The target is an SgcJ/EcaC family oxidoreductase from an unclassified Streptomyces, or possibly one domain of it.

Target sequence: MDIDNEERNAAVKAIAEVVATVERTQRAKDAEGFLALFHPDAIWTTAHGKVLIGFEEIAAFTRTVLPNASWDGRVTYEVAHTAFLRPDVAAVKVRQVYAPAEGAGSEGAPLYVMTRQGDGRWLLTACQNTEVRGG

Starting binder: SRWVYLDADADRTARVRFDGKDFVFELTPDRRLIVYRVRDDGELVRIGSKRVDVRKLAVRLLTSDEPPYLFELRDDAGRSLTFVAAPPAYFRV

Computed backbone of the complex, before any changes:
Amino acid sequence: MDIDNEERNAAVKAIAEVVATVERTQRAKDAEGFLALFHPDAIWTTAHGKVLIGFEEIAAFTRTVLPNASWDGRVTYEVAHTAFLRPDVAAVKVRQVYAPAEGAGSEGAPLYVMTRQGDGRWLLTACQNTEVRGG
Amino acid sequence: SRWVYLDADADRTARVRFDGKDFVFELTPDRRLIVYRVRDDGELVRIGSKRVDVRKLAVRLLTSDEPPYLFELRDDAGRSLTFVAAPPAYFRV
């Protein structure tokens, strides 16, 4: 099932706006704003292998960790590529960079599966993060 | 787990093992707590910092299985708070 060019461009923009909201809510340590981006059946594995299945596990983790997070640097999220698997399902490659105030930073390369809802919103439905190792 | 005691003017640093994991705590002269995880190769990874505004601070680990690490901080007036530390990548989606 093909996605037309206008629909594709609108979806790419909407997906980029969701990823920008991930960045904004993470920088603000805004647990509820971040959680609003997840599908109720979402799954998430962090770069350190924490497996979170379903919204309740994702919410419990996020509410404990994000508001009390102790980092002192800047995180950025950038969409590197969007592949439509269906008109309403996208595989999204993201580049993450953490830049601390001092010292070495780090980089992540997560894959998101995002799905468009009946109301047109795109939600994070699966998130698999991977830390980029230096070399 | 046991309490670790820090003094910004004297005993500013401590290396402590909790449940098989090594941490380094530093209480700076300007009253900031810095927490490091010690990697297997001996490299220190900064996993958190917090302005605490006290000369003396007690710290203990509340959870130890995996990140995030929850610490209890206690000042010399007996006031306590919880502090969450993890490598920054742990917080990112």

All structures here are modeled rather than measured, so every effect on binding is a prediction.

The first variant is p.Val93Ala. The binder's last residue, Val93, lies in a loop and rests against target Phe34, Trp44, Tyr77, Tyr112 and Cys127. The predicted verdict is an impaired binder. No reliable pose emerges, but alanine is probably too small for this largely aromatic pocket.

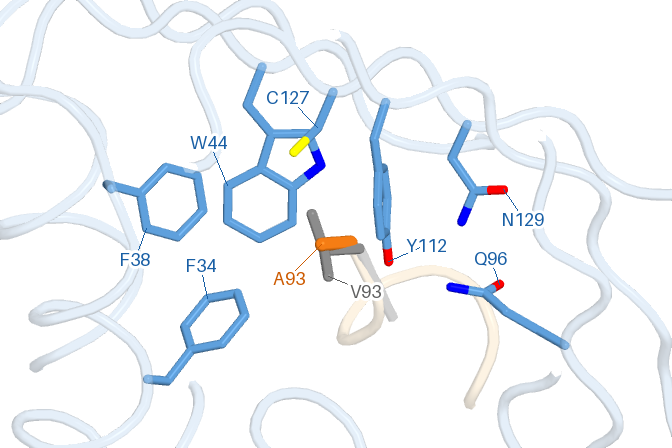
p.Val93Ala near target Phe34, Trp44 and Tyr112, with the old side chain gray, the new one orange and target residues blue. Throughout, dashed lines are the polar contacts of just the one model drawn; the text goes by what most predictions agree on, which may be fewer bonds.

In p.Arg46Asn + p.Glu66Lys + p.Val93Lys, the binder's strand residue Arg46 and loop residue Glu66 start out salt-bridged to target Asp72 and Lys50, respectively, and Val93 occupies the pocket. Following these replacements, the binder is predicted to bind more weakly. Its placement is uncertain. Breaking either ion pair or burying a charge could be responsible.

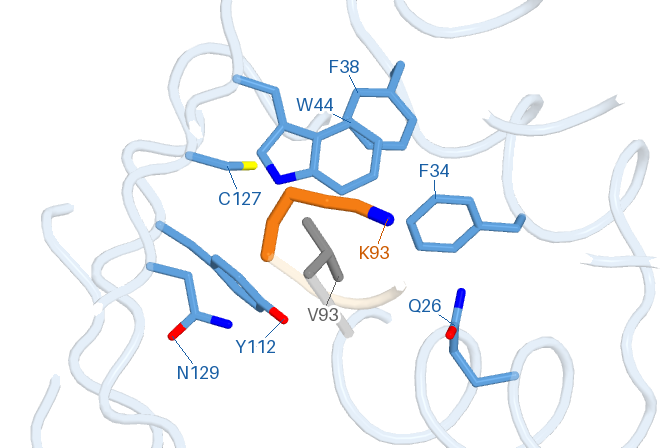
p.Val93Lys near target Phe34, Trp44 and Tyr112.

Next is p.Thr82Pro + p.Ala86Gly + p.Ala89Lys. Binder Thr82, in a strand, and Ala86, in a loop, make no lasting contact, while Ala89 grazes target Ala47, His48 and Glu131. Together the replacements raise predicted affinity, and this variant becomes the baseline. Pro82 meets target Asn68, Lys89 forms a salt bridge with Glu131, and Gly86 stays out of contact. The charge pairing is a plausible contributor, though none of the three is isolated here.

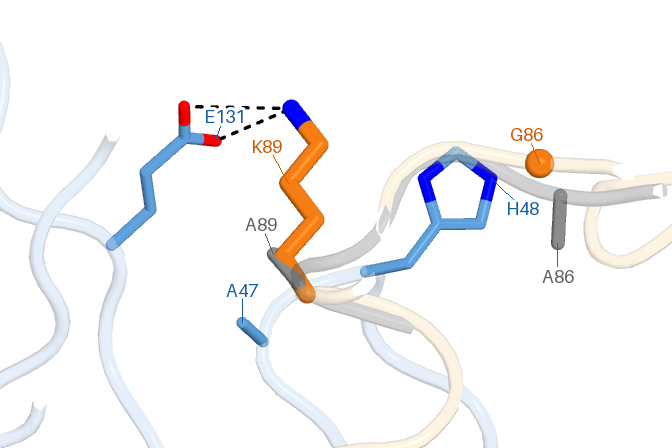
p.Ala89Lys and p.Ala86Gly with target Ala47, His48 and Glu131.

Consider p.Gly48Ser + p.Pro88Ser + p.Arg92Pro. Binder Gly48, in a strand, just reaches target Ser70. In the terminal loop, Pro88 lies against target Trp71 and Tyr98, and Arg92 touches Val75 and hydrogen-bonds to Gln96, Ser106 and Asn129. Per the model, binding falls far below the baseline. No dependable pose remains. Lost ring packing or a constrained backbone might contribute, but the effects cannot be separated.

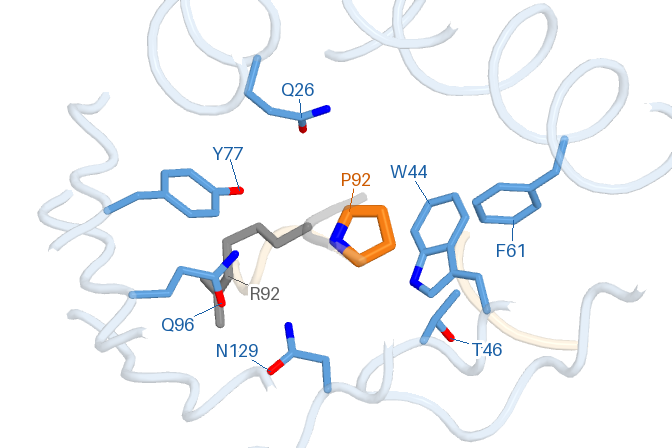
p.Arg92Pro near target Tyr77, Gln96 and Asn129.

With p.Val93Tyr we return to the binder valine held by target Phe34, Trp44, Tyr77, Tyr112 and Cys127. The computed verdict is a poorer binder. Tyrosine keeps Phe34 and Trp44 but reaches toward Gln26, Phe61 and Thr62, giving up its packing with the other three. The ring seems too large to sit where valine does, despite a new hydrogen bond to Thr62.

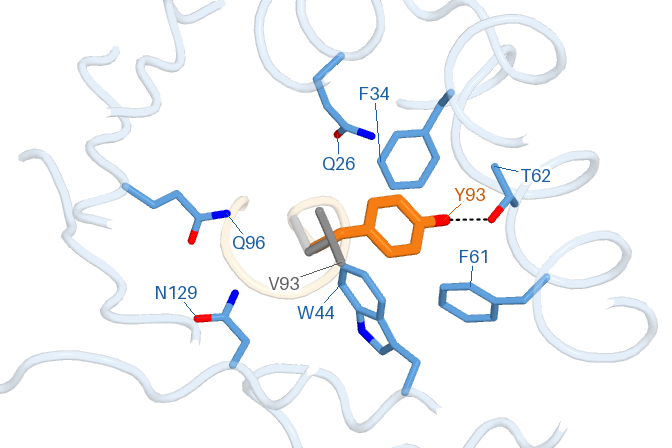
p.Val93Tyr near target Phe34, Trp44, Phe61 and Thr62.

The replacement p.Tyr90Phe removes the hydroxyl from a binder loop residue that leans on target His48. Afterward, the binder is expected to bind about as strongly as before, and the baseline stays. Phenylalanine keeps the His48 contact, suggesting that the ring suffices in this setting.

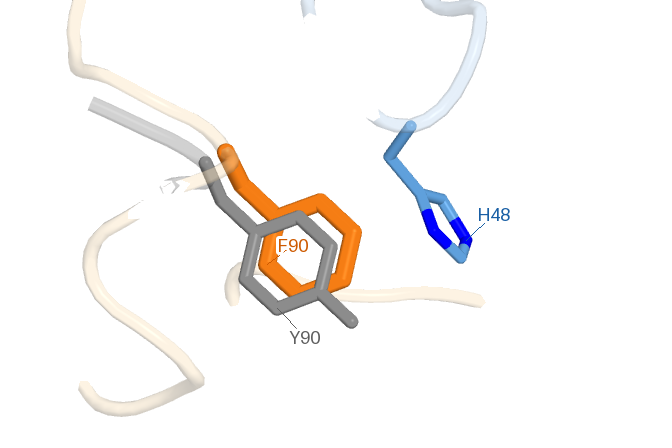
p.Tyr90Phe beside target His48.

Now take p.Glu66Pro + p.Pro67Asp + p.Pro68Gly, all in one binder loop. Glu66 brushes target His48, Pro67 rests on it, and Pro68 covers Phe61 and Val65. The combination lowers predicted affinity. Pro66 and Asp67 both contact His48, and Asp67 hydrogen-bonds to target Thr46, but Gly68 holds on to nothing. Lost nonpolar packing and a looser loop may outweigh the new bond, though no single replacement can be blamed.

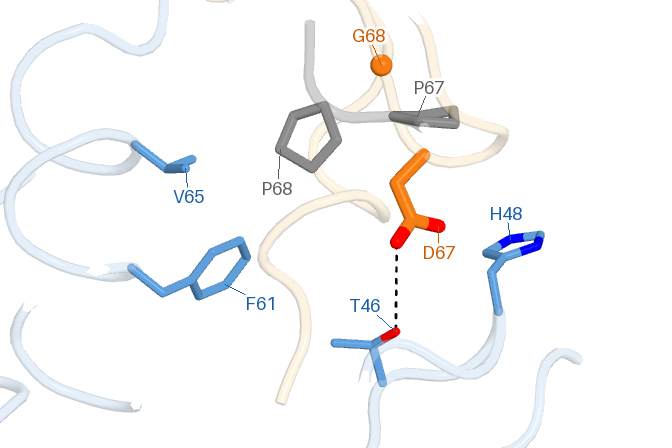
p.Pro67Asp and p.Pro68Gly with target Thr46, His48, Phe61 and Val65.

In p.Phe83Glu, the residue replaced is a binder strand aromatic lying against target Ser70. Modeled binding moves sharply downward. The complex has no trustworthy pose. A carboxylate is probably a poor substitute for a broad nonpolar surface, which may also support the binder's own fold.

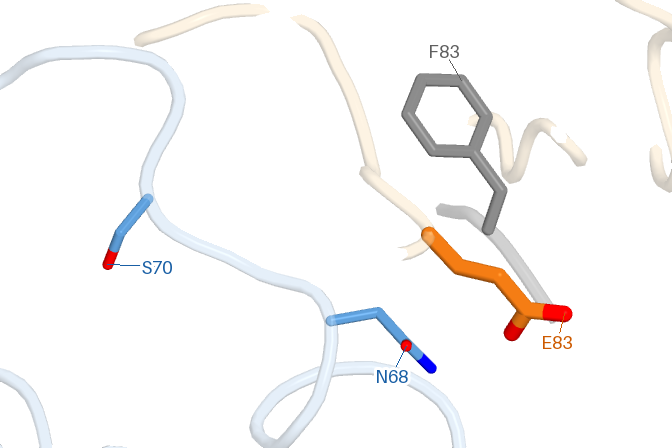
p.Phe83Glu near target Asn68 and Ser70.

The variant p.Gly48Ser tests on its own the binder glycine that skims target Ser70. The prediction is an impaired binder. Serine gains a hydrogen bond to Ser70, so the contacts do not explain the loss. Perhaps even a small side chain crowds this spot.

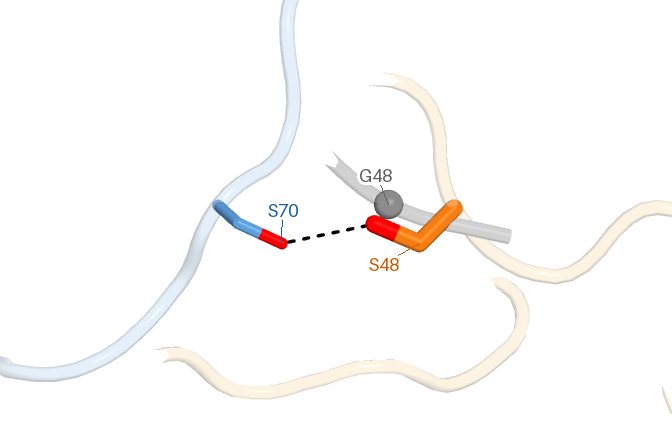
p.Gly48Ser beside target Ser70.

For p.Val84Ser, note that the binder's strand residue Val84 touches target Val65 and Asn68 and pairs its backbone with Asn68 and Ser70. Following the replacement, predicted binding is weaker. The pose is unresolved. Serine can make the same backbone bonds in principle, so valine's nonpolar bulk and preference for strands are the likelier losses.

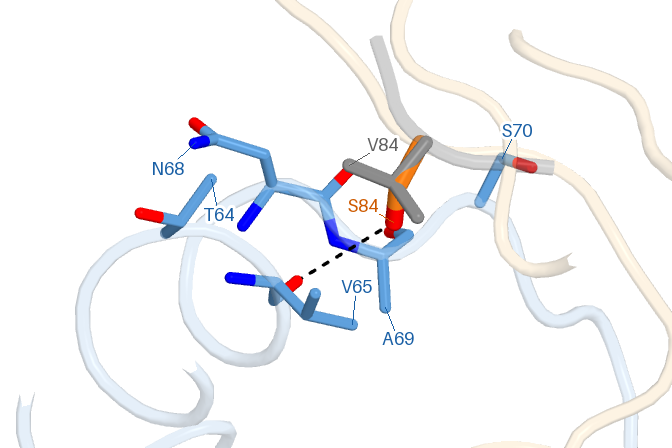
p.Val84Ser near target Val65, Asn68 and Ser70.

Next, p.Arg92Gly removes a binder side chain that touches target Val75 and hydrogen-bonds to Gln96 and Ser106. This raises computed affinity, and the variant becomes the baseline. Gly92 makes only faint contacts, but binder Pro87, Pro88 and Lys89 gain packing with target Tyr98, Val75 and Ala47, respectively. A small, flexible residue apparently lets the rest of the loop settle, which may be worth more than arginine's hydrogen bonds.

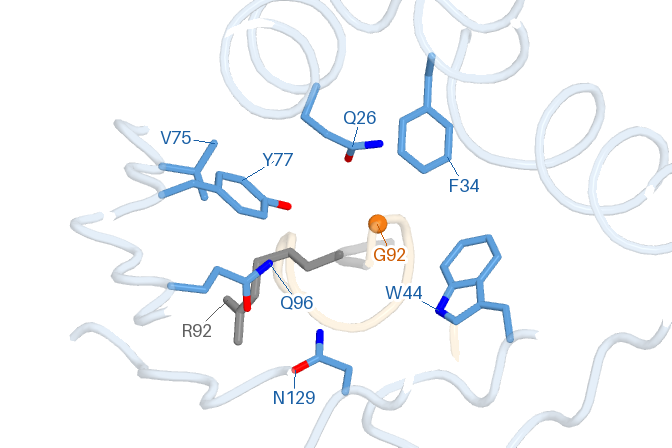
p.Arg92Gly near target Val75, Gln96 and Asn129.

In p.Val93Pro, the outgoing binder valine contacts target Val22, Phe34, Phe38, Trp44, Tyr112 and Cys127, with backbone hydrogen bonds to Tyr77 and Tyr112. Per the model, binding moves upward, and proline joins the baseline. It retains these contacts except for Phe38 and Tyr77, so the gain is not one of added pocket contacts. Proline is near valine in size, unlike alanine or tyrosine, and its rigidity may help fix the chain end.

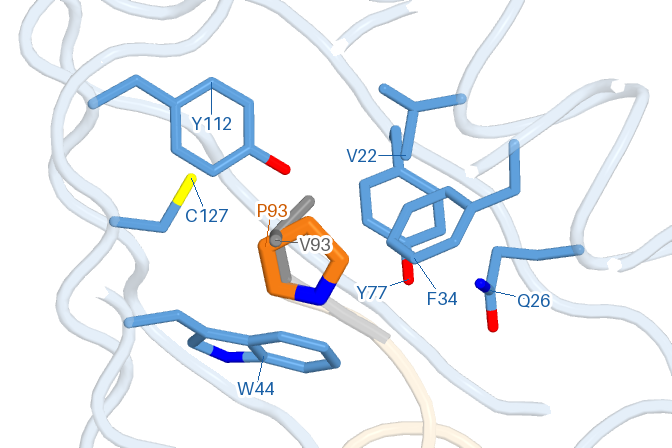
p.Val93Pro among target Val22, Phe34, Trp44, Tyr112 and Cys127.

The variant p.Pro67Phe alters the binder loop proline that sits against target His48. The predicted verdict is a greatly impaired binder. Phenylalanine only grazes His48 and Phe61, and binder Glu66 and Pro87 lose their contacts with target His48 and Tyr98. Proline probably supplies a loop shape that the larger ring cannot.

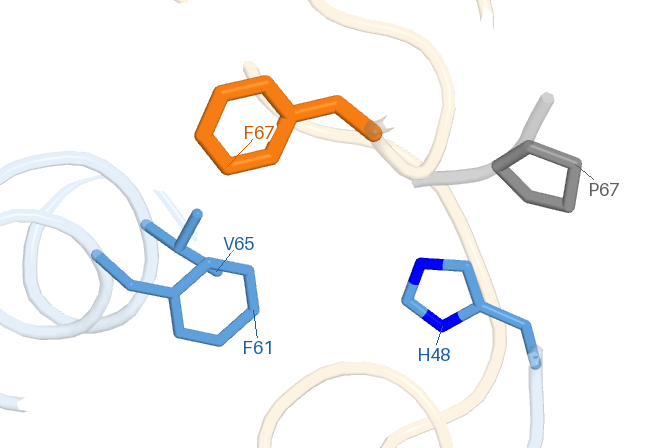
p.Pro67Phe near target His48, Phe61 and Val65, with the old binder laid onto the new pose.

With p.Ala14Val we turn to a binder strand residue that has no regular contact with the target. The variant is expected to bind much as before and is not carried forward. Valine also stays clear of the target, which probably explains the indifference.

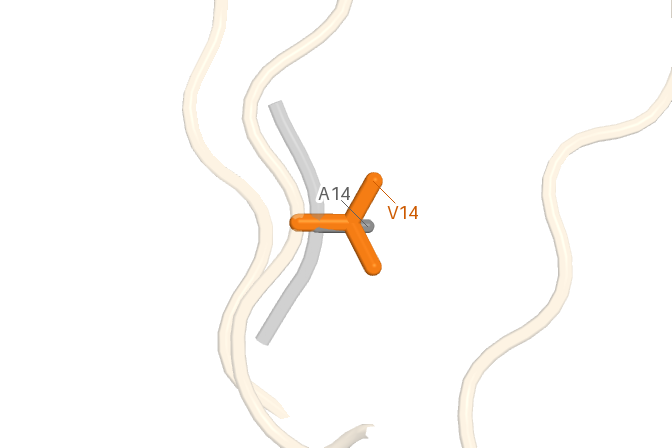
p.Ala14Val, with no target residue close enough to be drawn.

Consider p.Phe91Asn. In the binder's terminal loop, Phe91 nestles against target Val65, Leu66, Ala69 and Trp71. The replacement greatly lowers predicted affinity. Asparagine keeps only Val65, and binder Pro93 loses its backbone bond to target Tyr112. A small polar amide probably cannot cover this hydrophobic patch or anchor the loop.

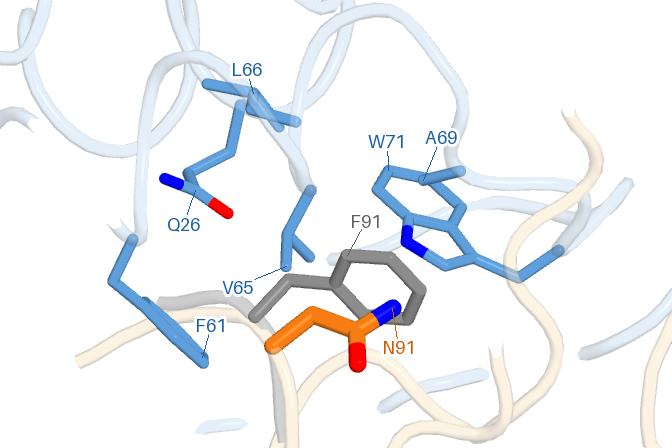
p.Phe91Asn near target Val65, Leu66, Ala69 and Trp71.

The replacement p.Phe83Asp revisits the binder ring that lies on target Ser70. Computed binding drops far below the baseline. As with glutamate, no convincing pose is found. Both acids fare badly, which points to the lost ring or the added negative charge more than to side-chain length.

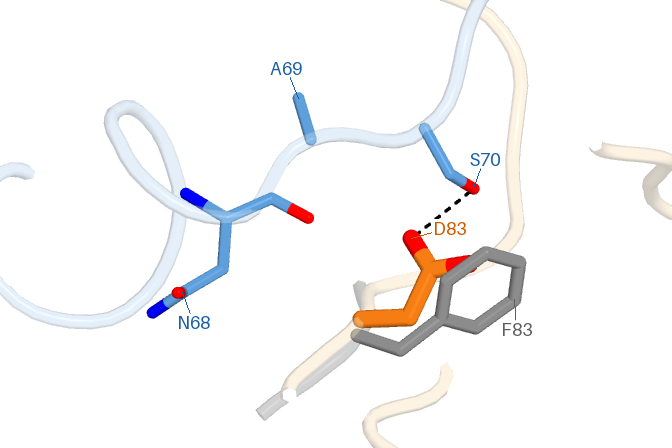
p.Phe83Asp near target Asn68, Ala69 and Ser70.

In p.Lys89Val, the binder's loop lysine starts out touching target Ala47, hydrogen-bonding to the Glu107 backbone and forming a salt bridge with Glu131. The modeled verdict is a weaker binder. Valine contacts Ala47, Gln96 and Glu131 but makes neither polar interaction. This suggests that the site rewards a long, positively charged side chain.

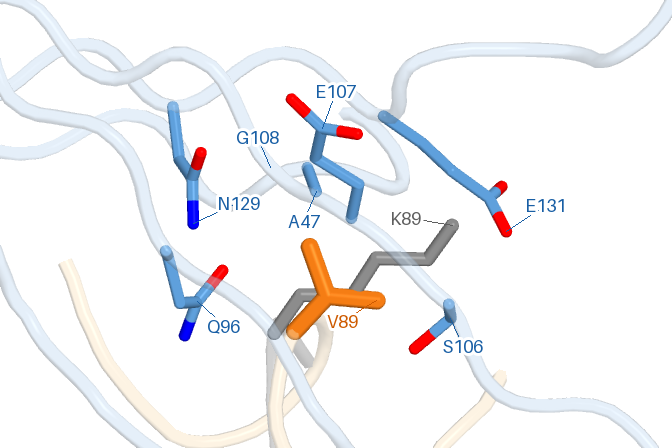
p.Lys89Val near target Ala47, Glu107 and Glu131.

The variant p.Gly48Asn places an amide where the binder's glycine lightly meets target Ser70. Following this replacement, the binder is predicted to bind much more weakly. Asparagine touches and hydrogen-bonds to Ser70, but neighboring binder Ser49 loses its backbone pairing with that residue. Serine at position 48 costs less than asparagine, consistent with crowding that grows with size.

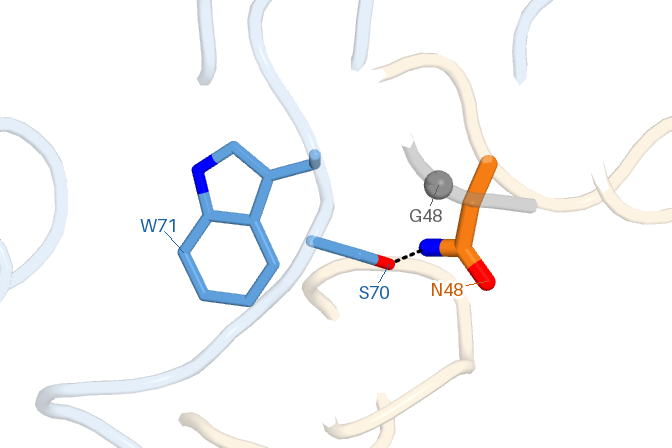
p.Gly48Asn near target Ser70 and Trp71.

The best design overall carries p.Thr82Pro + p.Ala86Gly + p.Ala89Lys + p.Arg92Gly + p.Val93Pro. It is predicted to bind far better than the starting binder, with a confidently modeled interface.

Final binder: SRWVYLDADADRTARVRFDGKDFVFELTPDRRLIVYRVRDDGELVRIGSKRVDVRKLAVRLLTSDEPPYLFELRDDAGRSLPFVAGPPKYFGP

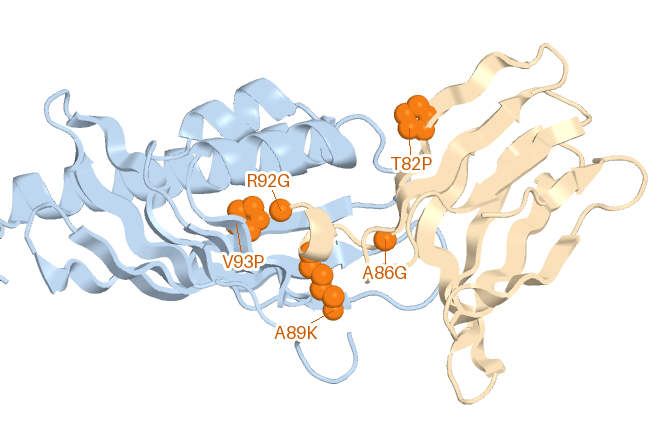
The whole final complex, with the target pale blue, the binder pale orange and side chains that differ from the start as orange spheres.

For this target, the predictions favor a terminal loop with two nonpolar anchors. Binder position 93 needs a compact side chain for the target pocket of Val22, Phe34, Trp44, Tyr112 and Cys127, with proline doing best and alanine and tyrosine falling short of valine. Phe91 covers target Val65, Leu66, Ala69 and Trp71. Between the anchors, glycine is preferred to arginine. Lysine at binder position 89 suits target Glu131 and the Glu107 backbone, while position 90 accepts either tyrosine or phenylalanine where tested.

The predictions also favor preserving the backbone pairing of binder Ser49 and Val84 with the target's Asn68–Ser70 stretch, supported by glycine at 48, phenylalanine at 83 and valine at 84. Binder Pro67 is worth keeping against target His48. Binder Pro68, Pro88 and the Arg46 salt bridge to target Asp72 also belong to the modeled interface, though they are changed only in combinations.

The replacements to avoid, according to the predictions, are acids at binder position 83, small polar residues at 84 or 91, phenylalanine at 67, and added side chains at 48, even ones that offer a new hydrogen bond.